# Side-chain swaps in a minibinder against an OmpA-like domain

How does a helical binder grip a surface made largely of loops, where acidic and basic side chains lie close together among a few nonpolar ones? This is the problem that a site on a bacterial OmpA-like domain-containing protein poses for a 94-residue minibinder. All structures and binding effects here are computed predictions, with no experimental measurement behind them.

Target sequence: MQLASDVLFDFDKATLKPEALASLEKLATVIKGYPRAAITVEGHTDAKGNDVYNQSLSERRAQAVADWLAANAGVERGRLETRGWGRTRPAAPNAKPDGSDDQAGRAKNRRVEIVIHKGR

Starting binder sequence: SKKAEDARIIAVGEKMSDYTQARLKEFKKSFKAKGMTIKQGKKELKKLKKQVLKDVKKKFGKLVSKKVINERLETISERIDDFGTAFFEAVANQ

The two are predicted to dock like this:
């Protein structure tokens, strides 16, 4: 499950916006369907900027969502793991084939992914 | 140390972002207060972008390496472009 970072956070911030609440509650409802599953929250940026900064931002954003789940959705902290991937795991192209900027692709890359680890 | 340098990169980047966001917030207020058209707003945002990039380089450029500051300037530039695309689409759809 993916949440667009632009819905959750202001530009370069890791503090959840008030507007994020609807998306976070929908996420919480999905997670309630898996009450014992381990949950990995993964942060991602688009390809612009400095790797150190992007890694830090992605980690902080993942942690903010995980903290919200623990505080508001009844998810025990022992079930939560966070990872920041910076710009290294794109879901869409950051640039078009001719090398020009792909704003829509970059927007898709600015995301938080929720991985629910179901039993086998 | 690498840890101290990384912390400085992060802290300076946050300050550059804070400055940029404050200037964009002022732009949104000015756009509404002056009753700008989309064409006027695009022209003013282009001018603001140039000023913000100059300001953040001047204020923060000596606090980190040349490579780091140039990477952050590129990010700020793209974030202002992204802001403009979204802002003027929203205005056009009202």
């Amino acid at each position: 499950m993916q949440l667009a970072s632009d819905v959750l956070f202001d530009f370069d911030k890791a503090t959840l916006k008030p507007e994020a609440l609807a998306s976070l509650e929908k996420l919480a409802t999905v997670i309630k369907g898996y009450p014992r599953a381990a949950i990995t929250v993964e942060g991602h940026t688009d390809a612009k900027g400095n790797d150190v900064y992007n890694q830090s931002l992605s980690e902080r954003r993942a942690q903010a969502v995980a903290d919200w789940l623990a505080a508001n959705a009844g998810v025990e902290r022992g079930r939560l793991e966070t990872r920041g991937w910076g710009r290294t795991r794109p879901a869409a192209p950051n640039a078009k084939p001719d090398g020009s900027d792909d704003q829509a692709g970059r927007a898709k890359n600015r995301r938080v992914e929720i991985v629910i680890h179901k039993g086998r | 140390s690498k840890k101290a340098e990384d912390a400085r990169i992060i802290a300076v980047g946050e300050k550059m972002s804070d400055y940029t966001q404050a200037r964009l917030k002022e732009f949104k207020k000015s756009f509404k207060a002056k009753g700008m058209t989309i064409k006027q707003g695009k022209k003013e945002l282009k001018k603001l972008k140039k000023q913000v990039l100059k300001d953040v380089k001047k204020k923060f450029g000596k606090l980190v390496s040349k490579k780091v500051i140039n990477e952050r300037l590129e990010t700020i530039s793209e974030r202002i472009d992204d802001f403009g695309t979204a802002f003027f689409e929203a205005v056009a759809n009202q």

Every swap is in the binder. Each mutant is built on and compared with the parent sequence, meaning the best design so far.

## Glu74 to Asp and Thr75 to Ala

Is it true that Glu74 to Asp with Thr75 to Ala would leave binding unaffected?

Result: No, predicted binding rises greatly, and this mutant becomes the parent sequence. On binder helix 3, Asp74 keeps the salt bridge to target Lys48 but no longer lies against it. Ala75 takes up that packing, giving up threonine's hydrogen bond to the target Gly49 backbone. Shorter side chains may fit this loop better, though neither swap can be credited alone.

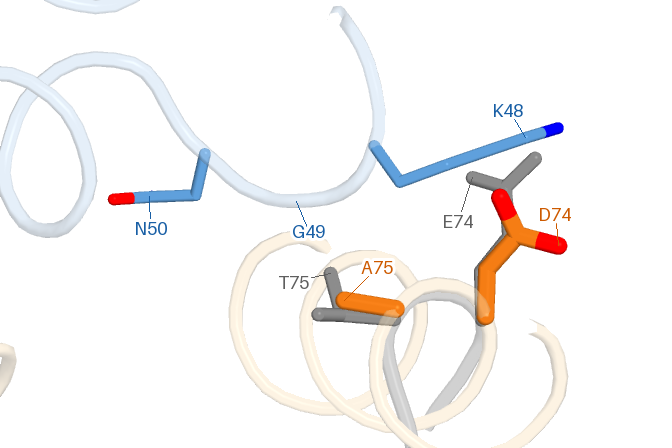
Glu74 to Asp and Thr75 to Ala, with old side chains gray, new ones orange, and target Lys48, Gly49 and Asn50 blue. Dashes in these pictures mark polar contacts in a single prediction; the text goes by what most predictions agree on, which may be fewer bonds.

## Arg79 to Ala

Does Arg79 to Ala disrupt association with the target?

Result: No, modelled association is about the same, and the parent sequence stays. This helix 3 position still touches target Phe11. It loses a salt bridge to target Asp46 but also sheds a positive charge near target Arg106 and Arg110, and the effects may cancel.

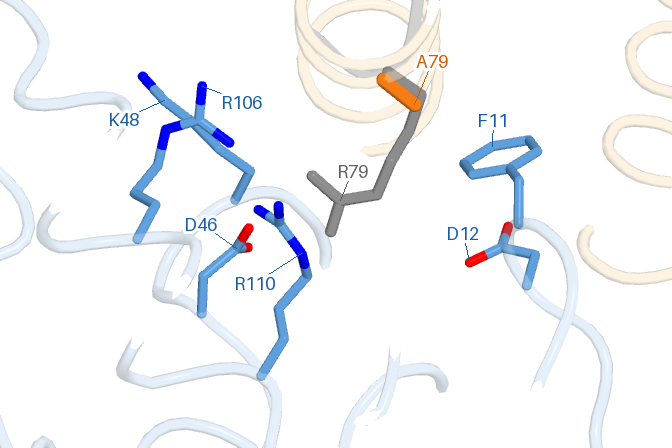
Arg79 to Ala amid target Phe11, Asp46, Arg106 and Arg110.

## Asp18 to Trp

Is the Asp18 to Trp mutant predicted to be the better binder?

Result: No, it is predicted worse, so Asp18 stays. This helix 1 aspartate pairs with target Lys13. Tryptophan finds no steady partner, so its bulk apparently offers nothing in exchange for the salt bridge.

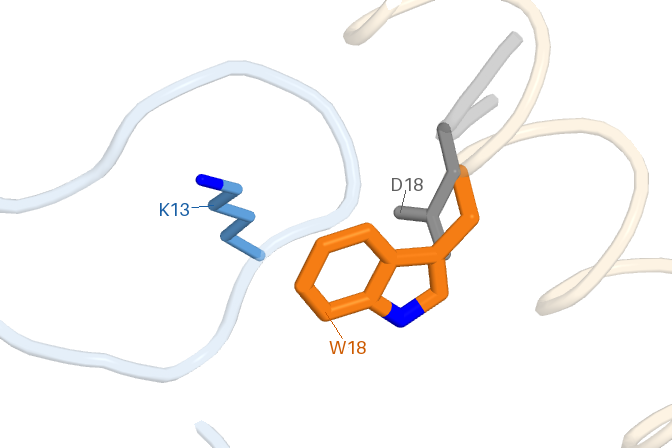
Asp18 to Trp beside target Lys13.

## Ser17 to Val

Would ordering Ser17 to Val give me a better binder than I have now?

Result: Yes, a better one by prediction, and it becomes the parent sequence. On helix 1, serine hydrogen-bonds to target Asp12, whereas valine rests against both Asp12 and Lys13. Binder Arg79 also settles against target Asp12. Filling space along this loop seems worth more than the hydrogen bond.

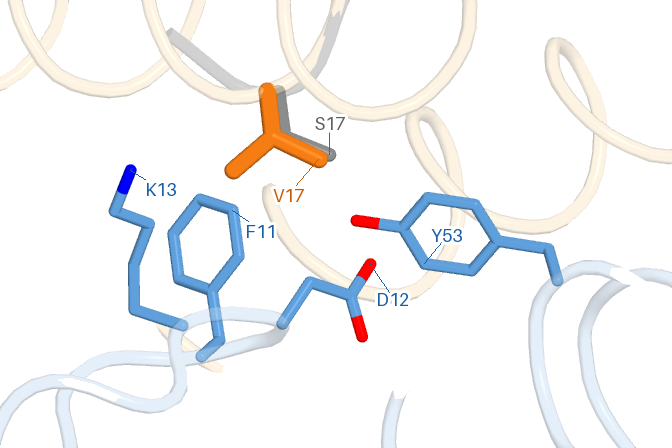
Ser17 to Val with target Phe11, Asp12, Lys13 and Tyr53.

## Ile10 to Arg

Is Ile10 to Arg an upgrade?

Result: No, it is a large predicted downgrade and is dropped. Isoleucine on helix 1 lies against Val52 and Ser56 of a target helix. With arginine the binder docks differently, and the new side chain pairs with the target's Asp6 and meets its Phe11 and like-charged Arg110. The original placement probably depends on nonpolar packing here.

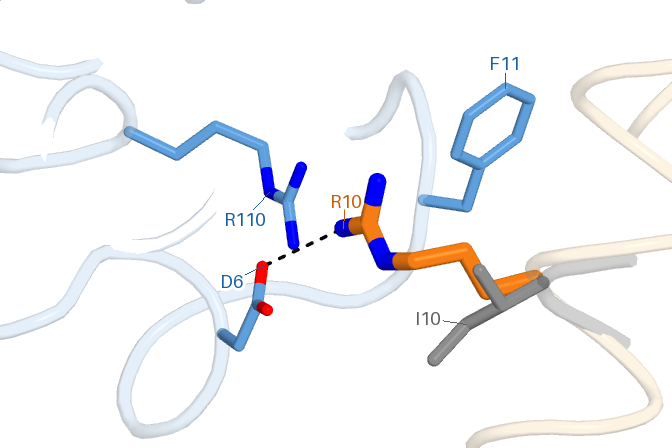
Ile10 to Arg near target Asp6, Phe11 and Arg110, with the old binder laid onto the new pose.

## Ala75 to His

True or false: Ala75 to His would cost the binder some of its binding.

Result: True, much predicted binding is lost, and Ala75 stays. Alanine touches only target Lys48. Histidine also reaches target Asp12 and Gly49, hydrogen-bonding to Asp12 and the Lys48 backbone, while binder Val17 loses target Lys13. The added contacts do not explain the drop, though the ring may crowd the loops.

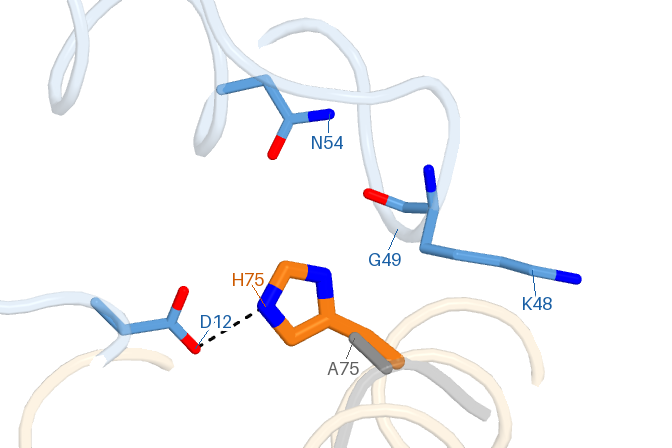
Ala75 to His among target Asp12, Lys48, Gly49 and Asn54.

## Glu78 to Ser

Is it true that Glu78 to Ser would leave binding unaffected?

Result: No, predicted binding rises, and Ser78 joins the parent sequence. Glutamate on helix 3 pairs with target Arg106 but sits near the target's acidic Asp101. Serine gives up both interactions and still touches target Lys48. Relief from repulsion plausibly outweighs the lost salt bridge.

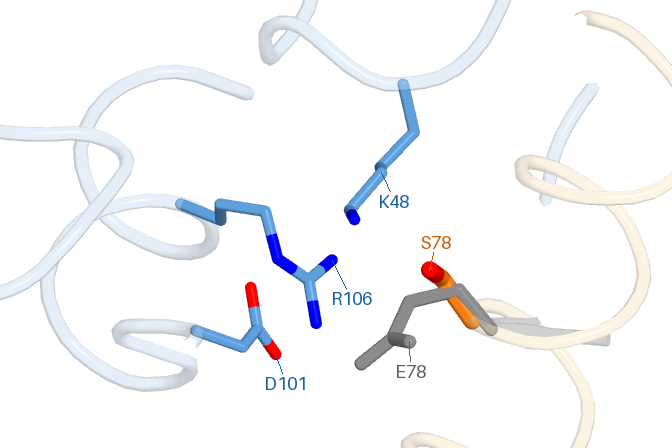
Glu78 to Ser with target Lys48, Asp101 and Arg106.

## Gln21 to Asn

Does Gln21 to Asn disrupt association with the target?

Result: Yes, modelled association weakens, so Gln21 stays. From helix 1, both amides hydrogen-bond to the target Phe11 backbone, but only glutamine also nestles against Phe11 and Lys13. Binder Leu24 loses target Phe11 too, and binder Arg79 loses target Asp12. Asparagine, one methylene shorter, seems unable to sustain the packing.

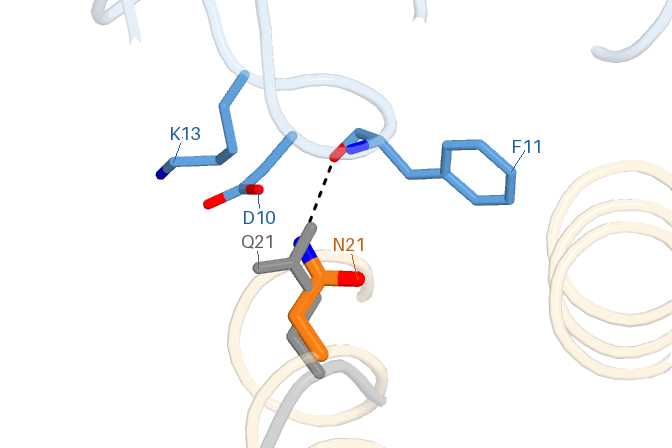
Gln21 to Asn beside target Asp10, Phe11 and Lys13.

## Gly13 to Leu and Arg79 to Ala

Is the mutant with Gly13 to Leu and Arg79 to Ala predicted to be the better binder?

Result: No, it is predicted far worse, and neither swap is kept. On helix 1, glycine only grazes target Tyr53, whereas leucine presses against it, and binder Ile9 leaves target Val52. Ala79 forfeits salt bridges to target Asp12 and Asp46. Crowding and lost charge pairing could both contribute.

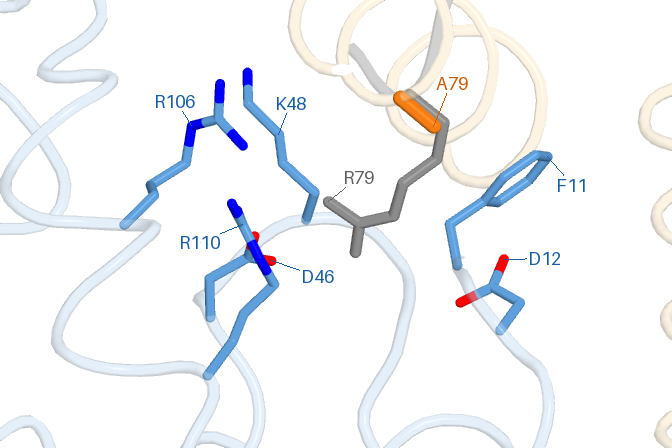
Arg79 to Ala with target Phe11, Asp12, Asp46 and nearby basic residues.

## Gln21 to Trp and Glu71 to Asn

Would ordering Gln21 to Trp with Glu71 to Asn give me a better binder?

Result: No, an equivalent binder is expected, and the parent sequence stays. Trp21 preserves glutamine's contacts and adds target Asp10. On helix 3, Glu71 touches target Asn50, while Asn71 hydrogen-bonds to the backbone of target Gly49 and Asn50. Binder Val17 loses target Phe11, which may offset these additions.

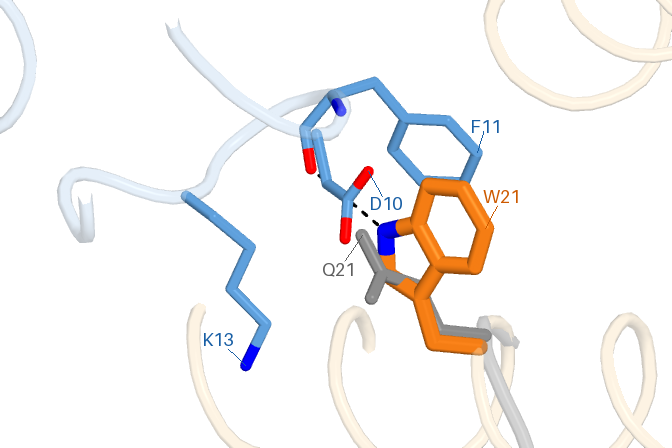
Gln21 to Trp beside target Asp10, Phe11 and Lys13.

## Glu14 to Asn

Is Glu14 to Asn an upgrade?

Result: No, it is more of a predicted sidegrade and is not adopted. This helix 1 position trades a salt bridge with target Arg60 for a hydrogen bond and packing with target Tyr53, apparently an even exchange.

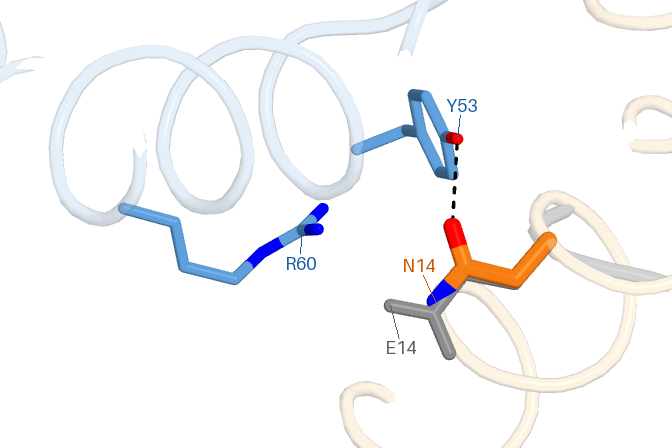
Glu14 to Asn with target Tyr53 and Arg60.

## Glu71 to Gln

True or false: Glu71 to Gln would cost the binder some of its binding.

Result: False, predicted binding is retained, and the parent sequence is unchanged. Glutamine keeps the contact with target Asn50 and adds neighbouring Gly49. A negative charge seems unnecessary against this neutral stretch of loop.

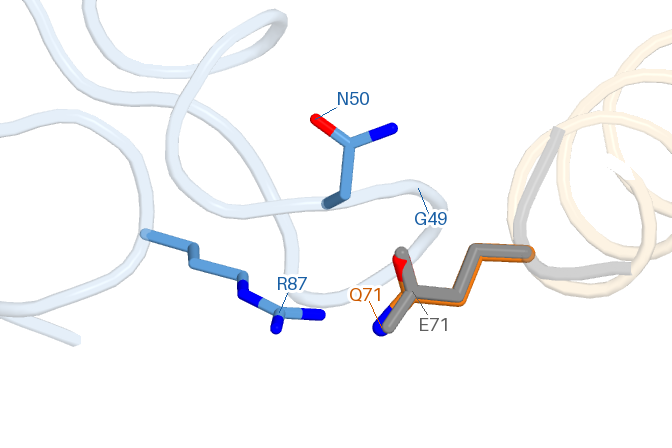
Glu71 to Gln near target Gly49, Asn50 and Arg87.

## Val17 to Glu

Is it true that Val17 to Glu would leave binding unaffected?

Result: No, predicted binding drops, and Val17 stays. In the parent sequence valine now spans target Phe11, Asp12 and Lys13. Glutamate touches only Asp12, which probably repels it, and binder Arg72 and Arg79 each lose a contact with that aspartate.

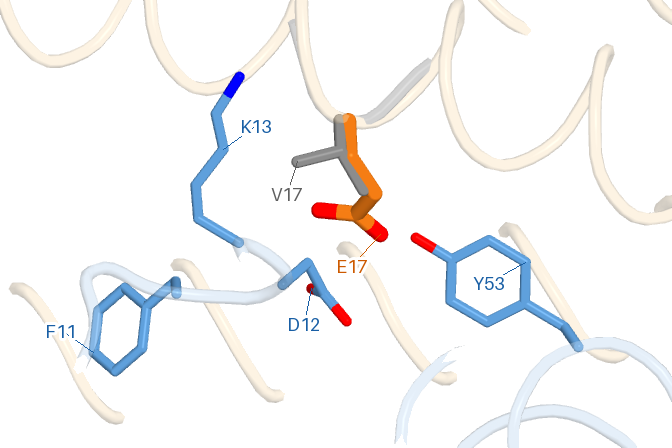
Val17 to Glu with target Phe11, Asp12, Lys13 and Tyr53.

## Gly13 to Arg

Does Gly13 to Arg disrupt association with the target?

Result: Yes, modelled association is severely disrupted, so Gly13 stays. Arginine leans on target Tyr53, which glycine scarcely reaches, while binder Asp6, Ile9 and Ile10 all lose target Val52. As with leucine, bulk here seems to prop helix 1 away from the target.

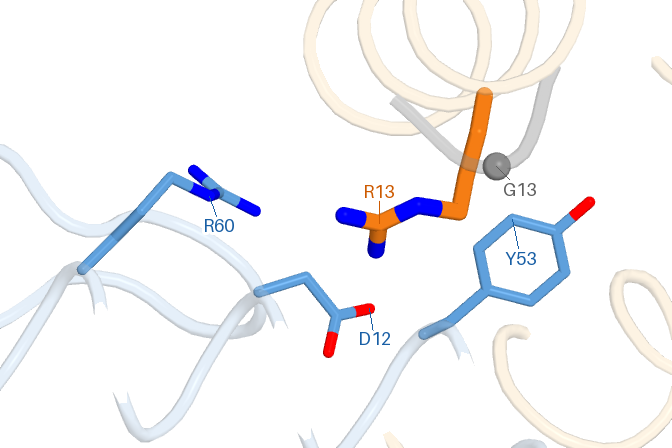
Gly13 to Arg near target Asp12, Tyr53 and Arg60.

## Thr20 to Lys

Is the Thr20 to Lys mutant predicted to be the better binder?

Result: No, it is predicted worse and is set aside. Lysine on helix 1 gains a salt bridge to target Asp12 but abandons threonine's contact with target Phe11. Binder Val17 and Gln21 lose that phenylalanine as well, a cost the new charge pair apparently cannot repay.

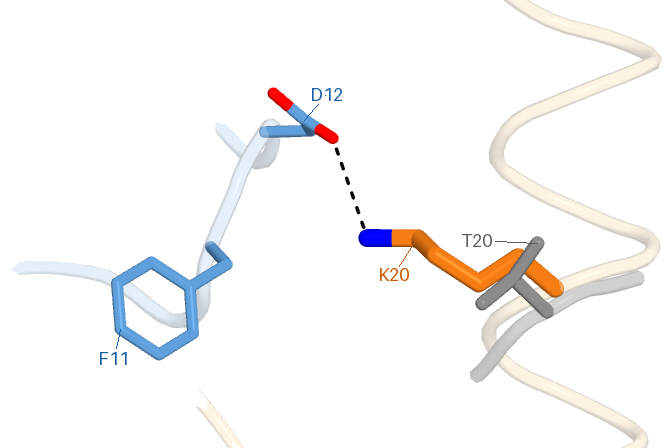
Thr20 to Lys beside target Phe11 and Asp12.

## Val17 to Ala

Would ordering Val17 to Ala give me a better binder?

Result: No, a worse one is expected, and valine remains. Alanine reaches target Asp12 but misses Phe11 and Lys13, and binder Leu24 and Arg79 also lose contacts with this loop. Like serine, it seems too small for the space.

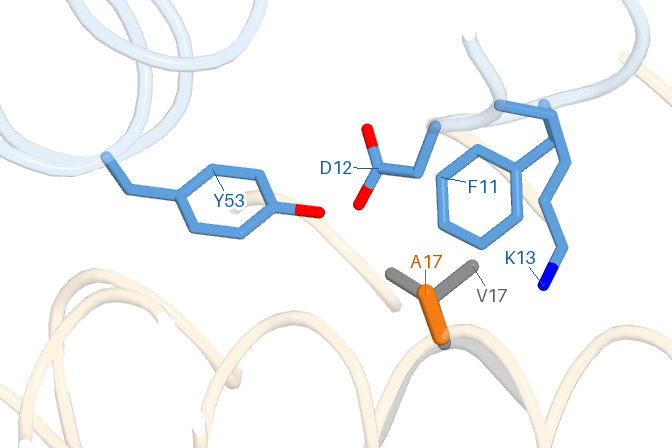
Val17 to Ala with target Phe11, Asp12, Lys13 and Tyr53.

## Arg79 to Ala in the Val17, Ser78 background

Is Arg79 to Ala an upgrade in the present parent sequence?

Result: No, it is a predicted downgrade, and Arg79 stays. Alanine keeps target Phe11 but loses salt bridges to target Asp12 and Asp46. The Asp12 contacts are absent from the earlier parent sequence, which may explain why the swap is neutral there. The loss is smaller than when Gly13 to Leu accompanies it, suggesting that leucine does harm of its own.

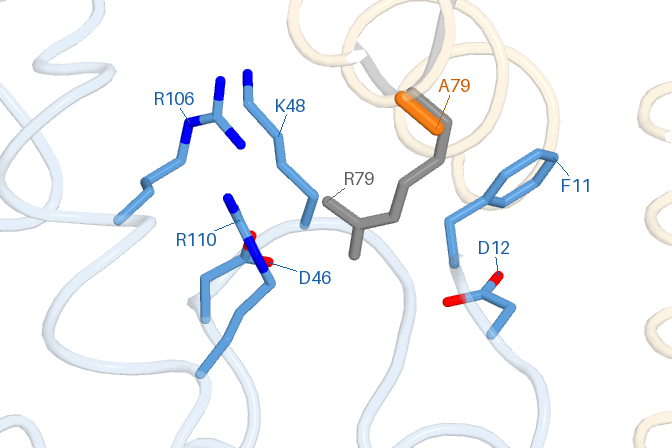
Arg79 to Ala amid target Phe11, Asp12, Asp46, Arg106 and Arg110.

## Gln21 to Asn and Arg72 to Ser

True or false: Gln21 to Asn with Arg72 to Ser would cost some binding.

Result: True, predicted binding is lost, and neither swap is kept. Asn21 merely brushes target Phe11 and Lys13, without glutamine's hydrogen bond. On helix 3, Ser72 loses arginine's salt bridge to target Asp12 and its contact with target Tyr53. Since Asn21 alone also fares worse, the share due to Ser72 is unclear.

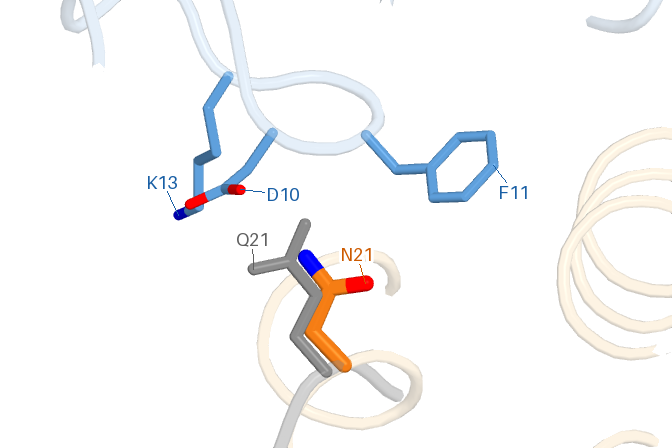
Gln21 to Asn near target Asp10, Phe11 and Lys13.

## Ile9 to Tyr and Ala75 to Trp

Is it true that Ile9 to Tyr with Ala75 to Trp would leave binding unaffected?

Result: No, predicted binding falls steeply, and both swaps are dropped. On helix 1, Tyr9 exchanges isoleucine's contact with target Val52 for packing and a hydrogen bond at target Asn50. Trp75 spreads beyond target Lys48 to Asp12, Gly49 and Tyr53, while binder Arg72 loses both its partners. Crowding would fit the histidine mutant too, but these swaps are not tested separately.

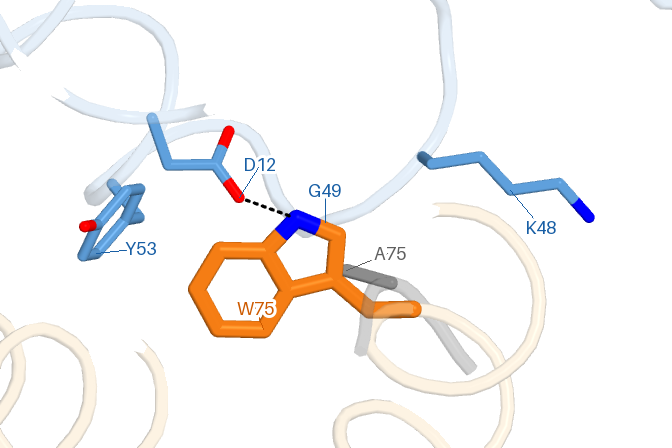
Ala75 to Trp among target Asp12, Lys48, Gly49 and Tyr53.

## What does this target want from a binder?

The best design carries Ser17 to Val, Glu74 to Asp, Thr75 to Ala and Glu78 to Ser. It is predicted to bind far better than the start, with a confidently modelled interface.

Final binder sequence: SKKAEDARIIAVGEKMVDYTQARLKEFKKSFKAKGMTIKQGKKELKKLKKQVLKDVKKKFGKLVSKKVINERLDAISSRIDDFGTAFFEAVANQ

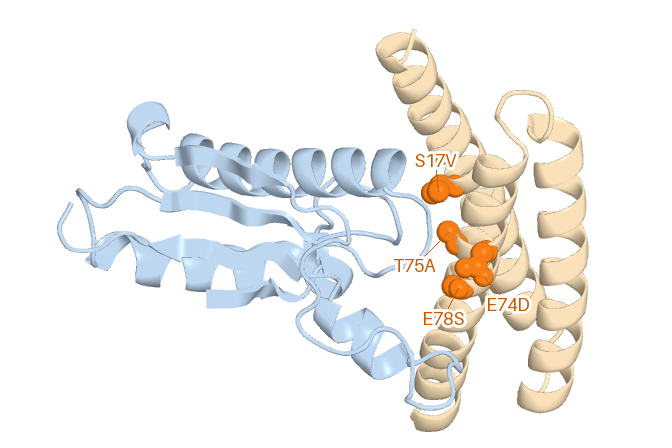
The final complex, with the target pale blue, the binder pale orange and side chains that differ from the start as orange spheres.

Against the target's Phe11 to Lys13 loop, the predictions favor close packing from binder helix 1: a branched nonpolar Val17, Thr20, Leu24, and glutamine's reach at position 21, where tryptophan also appears tolerated. Binder Asp18 supplies the charge for target Lys13. Against the target's Val52 and Tyr53, they favor nonpolar Ile9 and Ile10 on the binder, with Gly13 leaving room.

On binder helix 3, they favor short side chains around target Lys48: a neutral Ser78, and Asp74 with Ala75, supported as a pair. Binder Arg79 appears useful when it reaches both target Asp12 and Asp46. Binder positions 14 and 71 accept neutral amides.

The predictions argue against bulk at binder positions 13 and 75, arginine at 10, tryptophan at 18, lysine at 20, a shorter amide at 21, and acids at 17 or 78, where they face target aspartates.